The target is pyridoxamine 5'-phosphate oxidase from Streptomyces: MSPDHPQLTAAARGFLALPRTATLTTLRPDGTPHVAPVRFTFDASTGLARVATRAGARKARNVSAGGPAARVALCQADGFRWITLEGRASVEGDPVRLKEAVRRYTARYGAAPPAPPDLAVIEIAVDRVLSLNV

The starting binder is an antibody Fv: VH: EVQLVESGGGLVQPGGSLRLSCAASGFTSKINLSNWVRQAPGKGLEWVGQIFHINNTSTTHYAESVKGRFTISRDDSKNSLYLQMNSLKTEDTAVYYCARFEPSPEYKLYWGQGTTVTVSS VL: DIVMTQTPLSLSVTPGQPASISCKSSQSLVDEDDDSYLNWVLQKPGQSPQRLIYEASNRDSGVPDRFSGSGSGTDFTLKISRVEAEDVGVYYCMQDLYGATFGQGTKLEIK

The predicted pose of the binder on its target:
Amino acid sequence: MSPDHPQLTAAARGFLALPRTATLTTLRPDGTPHVAPVRFTFDASTGLARVATRAGARKARNVSAGGPAARVALCQADGFRWITLEGRASVEGDPVRLKEAVRRYTARYGAAPPAPPDLAVIEIAVDRVLSLNV
Amino acid sequence: EVQLVESGGGLVQPGGSLRLSCAASGFTSKINLSNWVRQAPGKGLEWVGQIFHINNTSTTHYAESVKGRFTISRDDSKNSLYLQMNSLKTEDTAVYYCARFEPSPEYKLYWGQGTTVTVSS
Amino acid sequence: DIVMTQTPLSLSVTPGQPASISCKSSQSLVDEDDDSYLNWVLQKPGQSPQRLIYEASNRDSGVPDRFSGSGSGTDFTLKISRVEAEDVGVYYCMQDLYGATFGQGTKLEIK
């Protein structure tokens, strides 16, 4: 079987299961970077990363402005251990996708995410992984 | 070219109804974050409500002064936004603008020319 | 509801002189990422509104550099370093954290 996304070692999956924050890098419409701390989940079976956010937040607006070609990077670091997940991103508002994002977030972090009226999820189809000491 | 054009304004009696339209062209973003804003004669700008649409999901929010009376909707086949105004009051008399965010290629908020609604007996 | 309060409501300025407009919000316009959701909008006589400043301090494309925005949280300022005749109109602060609510407006006139 040929997966459509990068395979992670068991150690890398274990690192990503820890309830830590990461940085999310998105590009503003003028090409400058926006970097913000986020909580996220990663589904190794599908290669999908998820970031819950307000649809009106700058990071969500940045992803939307980039259209189908929008690329983002998530970096989780702990000292000299780190993983960066890169991929194409979209902002999704569908109730089914939101429920799945909330479920995975709750499993990783032990509590539901904030639920503003314009809750959305940034879905990242991870296609490149960079790492060290994991 | 990006353009917004409002229409549907007119004279209506208190308690009546009107539907305003906002025709959009030239927008490329898949997220539709659009607002209705009004301006009473000689007064400032007042936000009426917004629609946020992505994929098959729409979320609307309204100012307290219009909640329950006004409804924002969309028609993708006509690339149009609507404001259904019911139970109109004299204080709803205003020029109504639609405004839509387009982040690409420039970071801009676009406005239409406005359409006038007069609520009078 | 986020309430936006502007001062002054009217300014009369000699050409070439500076102008300053204050905007206060009833709650912070900065989110958890420290992004600011404050905009400045100008409505010139007989025209539709146009945005001048977004994210508190960033000028829109084509806006002269004599316009500058500053502030964070609940207190924001728009400055015009040298007022010109084309600057006449009504200036609004506008939040876009939740919805898009406006201040009362500041009418700028030339003496």
């Amino acid at each position: 079987m040929s997966p459509d996304h990068p395979q992670l070692t068991a150690a890398a999956r274990g690192f990503l299961a820890l309830p830590r924050t990461a940085t999310l890098t998105t590009l503003r419409p003028d090409g400058t970077p926006h970097v913000a701390p986020v909580r996220f989940t990663f589904d190794a079976s599908t290669g999908l990363a998820r970031v819950a956010t307000r649809a009106g937040a700058r990071k969500a607006r940045n992803v939307s402005a980039g259209g189908p070609a929008a690329r983002v990077a998530l970096c989780q670091a702990d000292g000299f251990r780190w993983i960066t997940l890169e991929g194409r991103a979209s902002v999704e508002g569908d109730p089914v996708r939101l429920k799945e994002a909330v479920r995975r977030y709750t499993a990783r972090y032990g509590a539901a995410p904030p639920a503003p009226p314009d809750l959305a999820v940034i879905e990242i189809a991870v296609d490149r992984v960079l790492s060290l000491n994991v | 070219e990006v353009q917004l054009v409002e229409s549907g304004g007119g004279l209506v009696q208190p308690g009546g109804s009107l539907r305003l339209s906002c025709a959009a062209s030239g927008f490329t973003s898949k997220i539709n974050l659009s607002n209705w804003v009004r301006q009473a004669p000689g007064k400032g700008l007042e936000w009426v409500g917004q629609i946020f649409h992505i994929n098959n999901t729409s979320t609307t929010h309204y100012a307290e002064s219009v909640k329950g009376r006004f409804t924002i909707s969309r028609d993708d086949s006509k690339n149009s936004l609507y404001l259904q105004m019911n139970s109109l009051k004299t204080e709803d008399t205003a020029v109504y603008y639609c405004a839509r965010f387009e982040p690409s290629p420039e970071y801009k908020l676009y406005w239409g020319q406005g359409t006038t609604v007069t609520v009078s007996s | 509801d986020i309430v936006m309060t502007q001062t002054p409501l009217s300014l009369s300025v000699t050409p070439g002189q500076p102008a300053s407009i204050s905007c206060k919000s009833s709650q912070s316009l900065v989110d958890e990422d420290d992004d600011s959701y404050l905009n400045w909008v100008l409505q010139k006589p007989g025209q539709s509104p146009q945005r001048l400043i977004y994210e508190a301090s960033n000028r829109d494309s084509g806006v002269p550099d004599r316009f500058s925005g500053s502030g964070s949280g609940t207190d924001f300022t728009l400055k015009i370093s040298r007022v010109e005749a084309e600057d006449v109109g009504v200036y609004y602060c506008m939040q876009d954290l939740y919805g898009a609510t406006f201040g009362q407006g500041t009418k700028l006139e030339i003496k």

The site centres on target residues Ala52 to Ala65, which run from a strand through a loop into a helix and include Arg54, Arg58, Lys59 and Arg61. Around them lie Pro29, His34, Ala36, and the segments Val91 to Pro95 and Pro117 to Ala120. Binder residues are marked VH or VL, and unmarked residues belong to the target. Numbering is sequential along each chain and follows no antibody scheme.

All structures and binding effects described here are computed predictions, not experimental measurements. Each mutant is built on, and compared with, the best design so far, called the reference.

The first mutant combines VH Thr57Gln with VL Asp31Leu/Ser36Gln. VH Thr57 grazes Gly93 to Pro95, VL Asp31 forms a salt bridge with Arg54, and VL Ser36 has no stable contact. The mutant ranks far lower. It cannot be placed reliably on the target, so the cause is uncertain, although removing the acid paired with Arg54 is a plausible one.

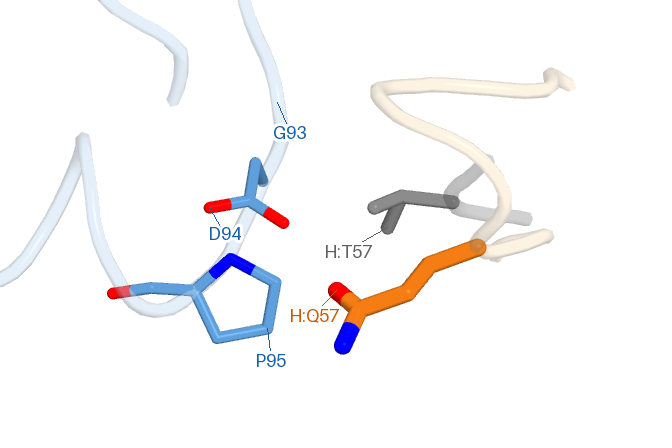
VH Thr57Gln near Gly93, Asp94 and Pro95 in the reference pose, with the old side chain gray, the new one orange and target residues blue. Throughout, dashed lines are the polar contacts of just the one model drawn; some don't hold up in repeat predictions, and the text doesn't count them.

In VH Thr57Ser/Pro103Leu/Ser104Thr, the original threonine skirts Gly93 to Pro95, the proline rests on Ala65, and the serine brushes that alanine. This mutant ranks far higher and becomes the reference. VH Ser57 stays peripheral, VH Leu103 lies against Ala55 and Gly56, and the backbones of VH Thr104 and VH Pro105 hydrogen-bond to Arg61. A better-seated CDR-H3 probably explains the gain, though no single substitution can be credited.

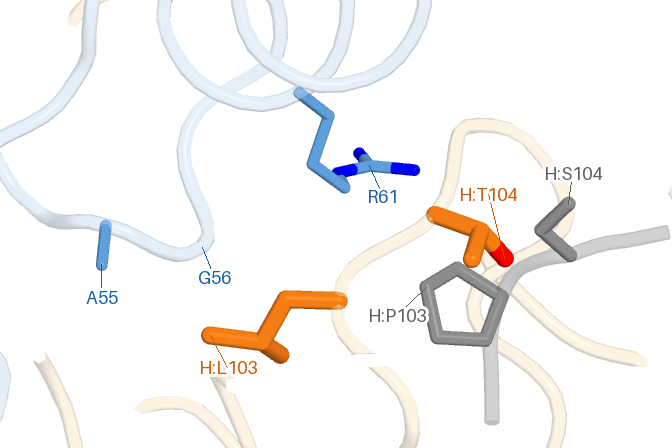
VH Pro103Leu/Ser104Thr with Ala55, Gly56 and Arg61, in the mutant's pose.

VL Asp34Gly/Gly99Leu replaces two residues with no lasting target contact. It ranks higher, and both substitutions are carried forward. VL Gly34 remains unengaged, whereas VL Leu99 meets Pro117. Covering the nonpolar proline ring may help, but so might the glycine's flexibility in CDR-L1.

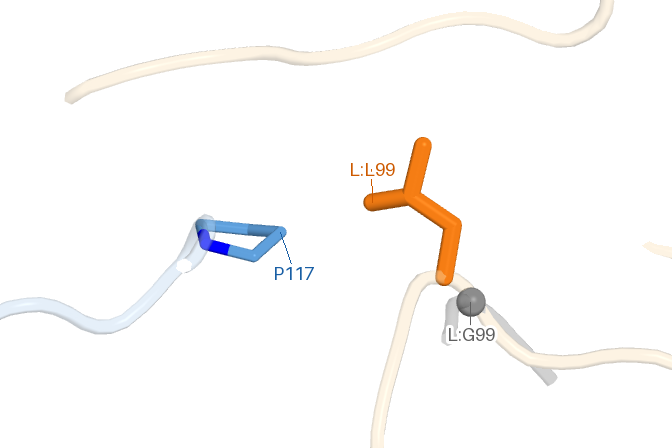
VL Gly99Leu beside Pro117.

The next mutant joins VH Ile54Val to VL Asp31Tyr/Tyr37Asp. VH Ile54 covers Val91 to Gly93, VL Asp31 pairs with Arg54, and VL Tyr37 hydrogen-bonds to Arg61 and the Gly56 backbone. The combination ranks far lower. VH Val54 keeps only Gly93, VL Tyr31 bonds to Thr53 and the Arg54 backbone, and VL Asp37 takes over the Arg54 salt bridge. The relocated acid may be a poor stand-in for VL Asp31, although CDR-H2 also loses contacts.

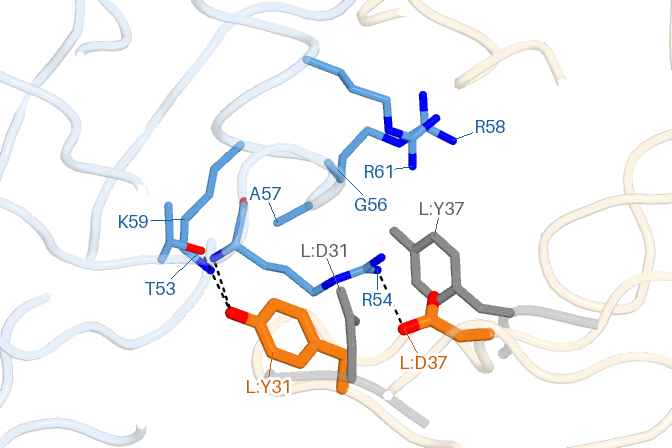
VL Asp31Tyr/Tyr37Asp among Thr53, Arg54, Gly56, Ala57 and Arg61.

VH Phe52Met/Tyr107Asp is tested with VL Asp33Gln. VH Phe52 contacts Ala55 and Asp118, and VH Tyr107 contacts Gly56 and Arg61. VL Asp33 nestles against His34, bonds to the backbone of Arg58 and Lys59, and forms a salt bridge with Lys59. The result ranks far lower. The pose shifts, VH Met52 retains only Asp118, VH Asp107 only Arg61, and VL Gln33 merely grazes Pro37 to Arg39. A neutral amide is probably ill suited to a niche that offers backbone NH groups and a lysine charge.

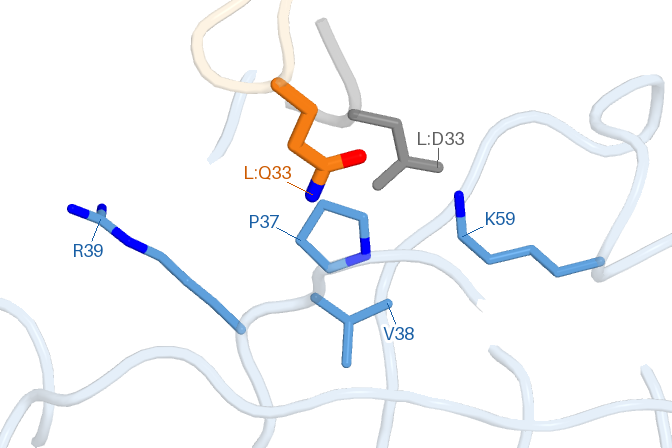
VL Asp33Gln with Pro37, Val38, Arg39 and Lys59, in the mutant's pose.

VH Phe52Leu with VL Ser36Asn changes the ring lying on Ala55 and Asp118, and a serine without a stable partner. Ranking higher, this mutant becomes the reference. VH Leu52 keeps both contacts and VL Asn36 makes none. VH Ser57 gains a bond to the Asp94 backbone, while VH Asn55 loses its bonds to Glu92 and Gly93. The smaller leucine may let CDR-H2 resettle, but this exchange of contacts does not clearly explain the gain.

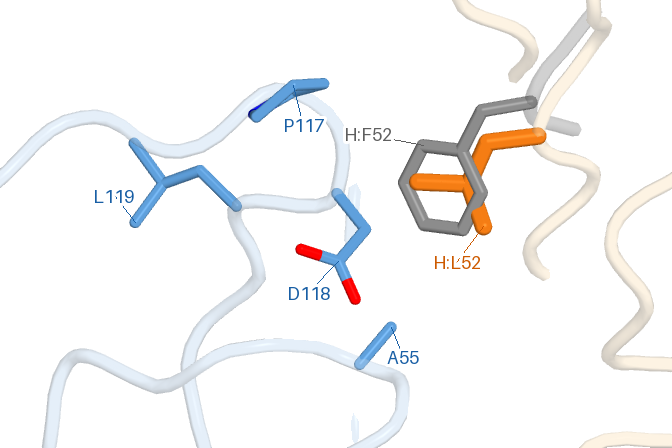
VH Phe52Leu beside Ala55, Pro117, Asp118 and Leu119.

VH Tyr107Leu with VL Tyr98Phe replaces tyrosines that rest on Arg61 and Pro117, respectively. The rank is essentially unchanged, and the reference stands. Each new residue keeps the same partner, suggesting that these positions supply packing surface and need no hydroxyl.

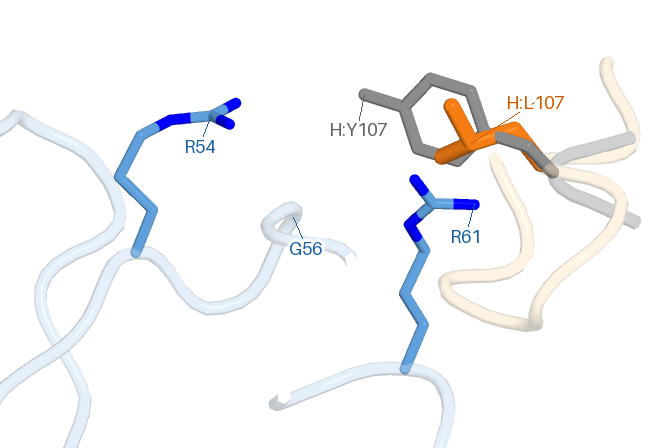
VH Tyr107Leu near Arg54, Gly56 and Arg61.

In VH Ile31Val/Leu33Ile, the original isoleucine touches Val91 and the leucine has no regular partner. The mutant ranks about level with the reference and is not adopted. VH Val31 just reaches Ser64, and VH Ile33 just reaches Asp118. VH Ile54 picks up Val91, which may offset the lost contact.

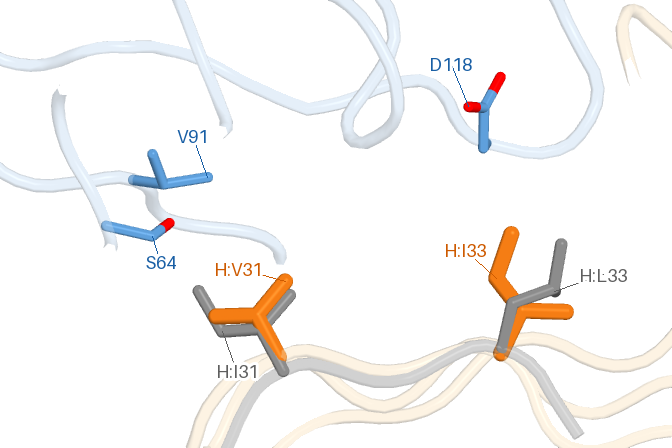
VH Ile31Val/Leu33Ile with Ser64, Val91 and Asp118.

VH Pro105Glu is combined with VL Asp33Glu/Asp96Tyr. VH Pro105 sits among Pro29, Arg61 and Ala65, VL Asp33 holds Arg58 and Lys59, and the VL Asp96 backbone bonds to Arg54. This mutant ranks lower. VL Glu33 preserves the aspartate's interactions, VL Tyr96 loses contact, and VH Glu105 keeps Pro29 and backbone bonding but brings its charge close to the target's Asp30. That repulsion, with the loss of proline packing, is a likely cause.

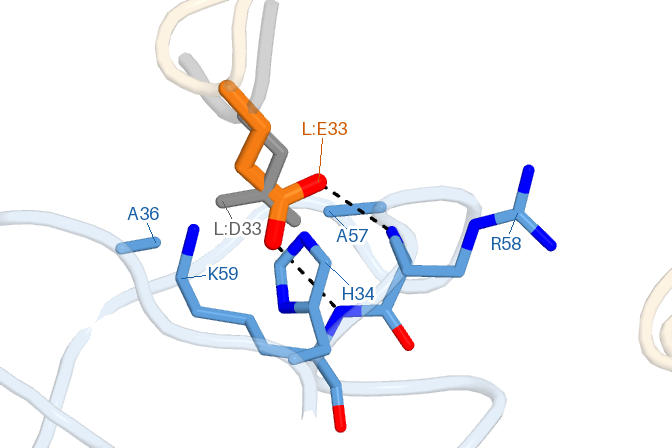
VL Asp33Glu among His34, Ala36, Ala57, Arg58 and Lys59.

VH Leu52Arg/Leu103Tyr replaces two leucines that meet Ala55, the first also touching Asp118. It ranks far lower. VH Arg52 adds a salt bridge to Asp118, but VH Tyr103 leaves Ala55 to skim Ser64 and Ala65, and VH Thr104 loses its bond to Arg61. The larger side chains may fit poorly around the small alanine, at a cost the new charge pair does not repay.

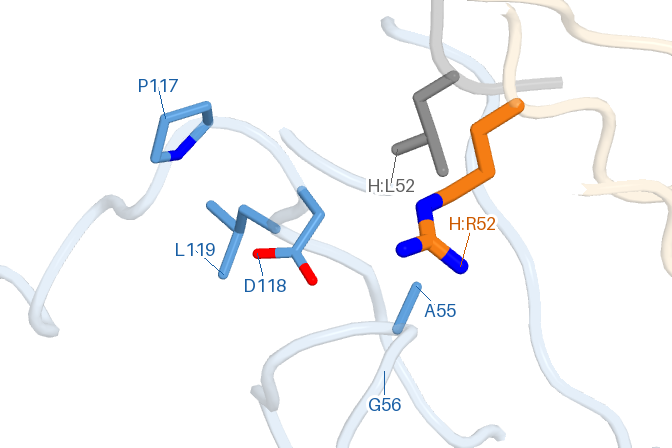
VH Leu52Arg beside Ala55, Gly56 and Pro117 to Leu119.

VH Ile31Val returns alongside VL Tyr37Gln. The isoleucine contacts Val91, and the tyrosine bonds to Gly56 and Arg61. The mutant ranks about the same, leaving the reference in place. VH Val31 only brushes Ser64 and VL Gln37 only brushes Arg54, while VL Glu32 gains packing against Thr53 and Arg54. The tyrosine's hydrogen bonds thus appear dispensable or readily compensated.

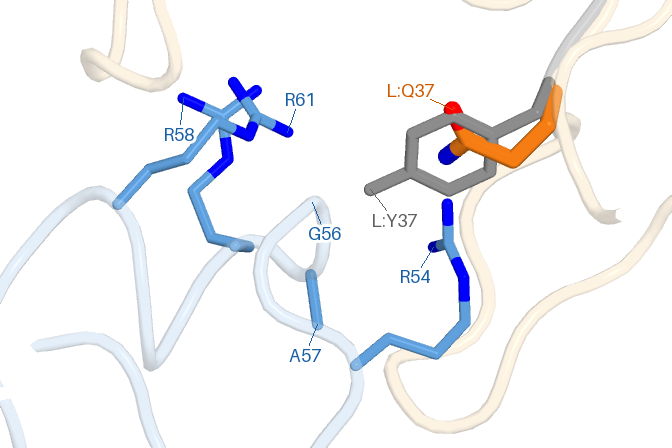
VL Tyr37Gln near Arg54, Gly56, Arg58 and Arg61.

VH Tyr107Val accompanies VL Glu32Leu/Leu97Glu. VH Tyr107 lies on Arg61 and VL Leu97 on Arg54, while VL Glu32 bonds to Thr53 and the Arg54 backbone, touches Ala57 and pairs with Lys59. This design ranks far lower. VH Val107 keeps Arg61, but VL Leu32 disengages, and VL Glu97 gains a salt bridge to Arg54 as VL Asp31 loses its own. Leucine cannot reproduce the polar network of VL Glu32, which probably accounts for much of the drop.

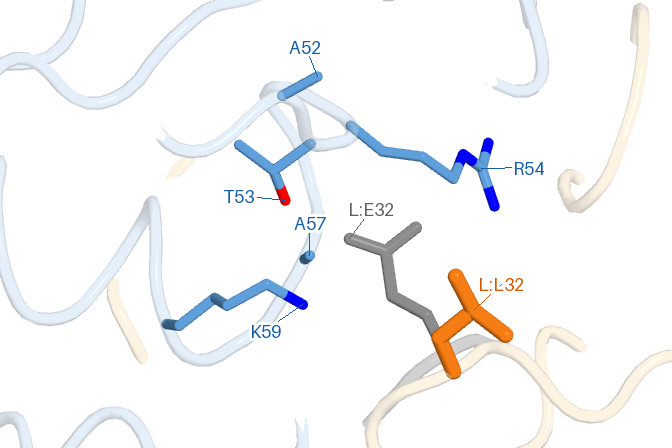
VL Glu32Leu with Thr53, Arg54, Ala57 and Lys59.

VH Leu33Ile with VL Asp96Asn alters an unengaged leucine and an aspartate whose backbone bonds to Arg54. No clear change in rank follows, and the reference is kept. VH Ile33 grazes Asp118, and VL Asn96 grazes Arg54. Neither the charge nor the hydrogen bond of VL Asp96 seems essential.

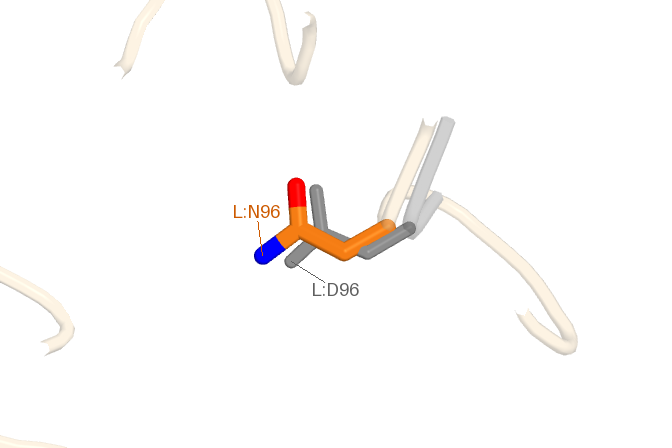
VL Asp96Asn, with no target residue near enough to be drawn.

VH Leu109Phe is paired with VL Asp33Val. The leucine has no stable contact, whereas the aspartate occupies the niche at His34, Arg58 and Lys59. The pair ranks far lower. Neither new residue engages the target, and VH Ser57 and VH Thr104 lose their hydrogen bonds. Valine offers neither charge nor a side-chain acceptor, and losing this anchor plausibly loosens the wider interface.

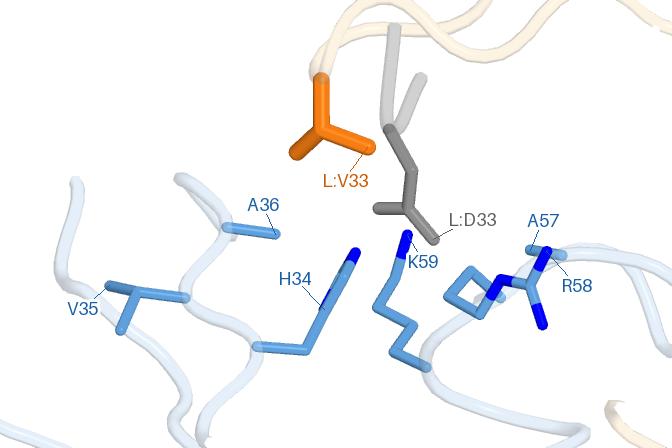
VL Asp33Val near His34, Ala36, Arg58 and Lys59.

VH Gln50Val with VL Asp33Tyr changes a glutamine at the edge of Pro117 and the same aspartate at Arg58 and Lys59. This mutant also ranks far lower. VH Val50 remains marginal, but the pose shifts and VL Tyr33 lies loosely near Pro37, Arg39 and Pro114. The niche apparently cannot use a bulky, uncharged ring.

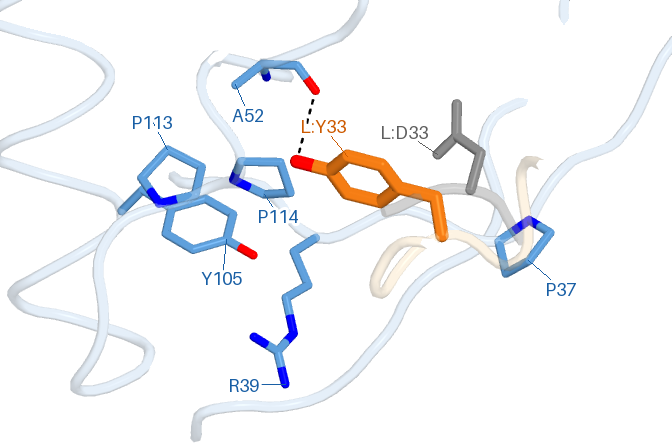
VL Asp33Tyr with the target's Pro37, Arg39, Tyr105 and Pro114, in the mutant's pose.

VH Thr104Ser with VL Glu32His replaces the threonine whose backbone bonds to Arg61 and the glutamate linking Thr53, Arg54 and Lys59. The rank is far lower. In an altered pose, VH Ser104 only skims Ala65 and VL His32 rests on Pro114. As with leucine at VL position 32, the missing carboxylate is a likely cause, though the CDR-H3 substitution may contribute.

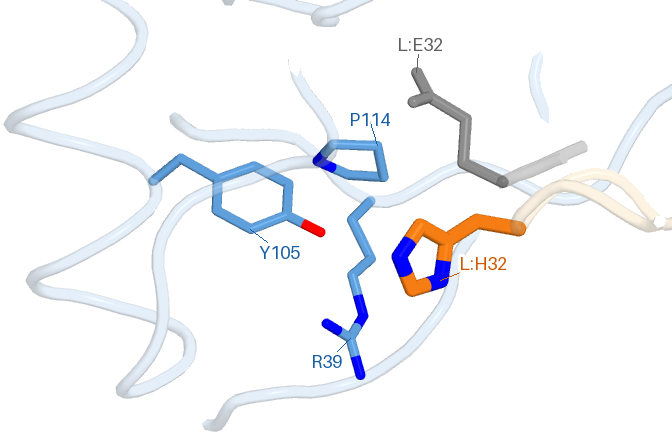
VL Glu32His with the target's Arg39, Tyr105 and Pro114, in the mutant's pose.

VH Ser57Asn is tested with VL Asp35Trp. The serine touches Asp94 and bonds to its backbone, and the aspartate forms a salt bridge with Arg58. The mutant ranks far lower than the reference. VH Asn57 lies along Gly93 to Pro95 without the hydrogen bond, and VL Trp35 scarcely reaches His34 and Arg58. VL Glu32 and VL Asp33 also lose bonds to the target backbone, suggesting that the tryptophan both removes a charge pair and disturbs its loop.

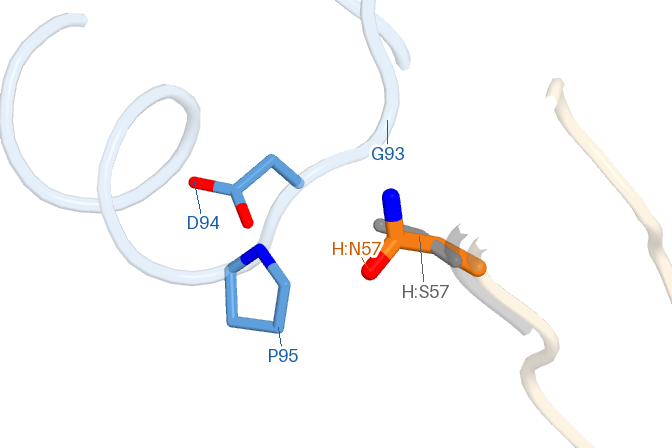
VH Ser57Asn beside Gly93, Asp94 and Pro95.

The best design overall carries VH Phe52Leu/Thr57Ser/Pro103Leu/Ser104Thr and VL Asp34Gly/Ser36Asn/Gly99Leu. It ranks far higher than the starting Fv, and its interface is predicted with confidence.

Its sequence is: VH: EVQLVESGGGLVQPGGSLRLSCAASGFTSKINLSNWVRQAPGKGLEWVGQILHINNSSTTHYAESVKGRFTISRDDSKNSLYLQMNSLKTEDTAVYYCARFELTPEYKLYWGQGTTVTVSS VL: DIVMTQTPLSLSVTPGQPASISCKSSQSLVDEDGDNYLNWVLQKPGQSPQRLIYEASNRDSGVPDRFSGSGSGTDFTLKISRVEAEDVGVYYCMQDLYLATFGQGTKLEIK

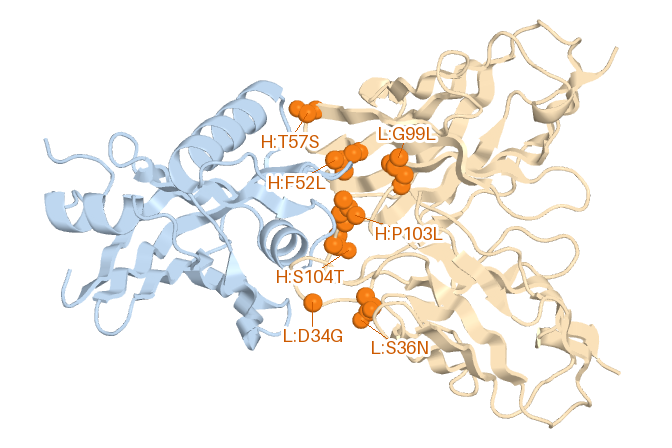
The whole final complex, with the target pale blue, the binder pale orange and side chains that differ from the start as orange spheres.

Against this target, the predictions favor above all an acidic CDR-L1 facing the basic patch: VL Asp31 at Arg54, VL Glu32 and VL Asp33 at Lys59 and the nearby backbone, and VL Asp35 at Arg58. Every mutant lacking one of these charges ranks far lower, although each also carries other substitutions. The evidence is strongest at VL position 33, where glutamine, valine and tyrosine all lose the native contacts and glutamate keeps them. Placement seems to matter more than net charge, since the acids at VL positions 34 and 96 can be spared.

Around this polar core, the predictions favor modest side chains: leucines at VH positions 52 and 103 against Ala55, VL Leu99 against Pro117, VH Ser57 at Asp94, and VH Thr104 and VH Pro105 presenting their backbones to Arg61. VH positions 31, 33 and 107 and VL positions 37 and 98 tolerate some uncharged replacements without clear gain. Predicted binding is best served by avoiding neutral or bulky replacements for the contacting CDR-L1 acids, an acid at VH position 105 near the target's Asp30, and the joint enlargement of both leucines at Ala55.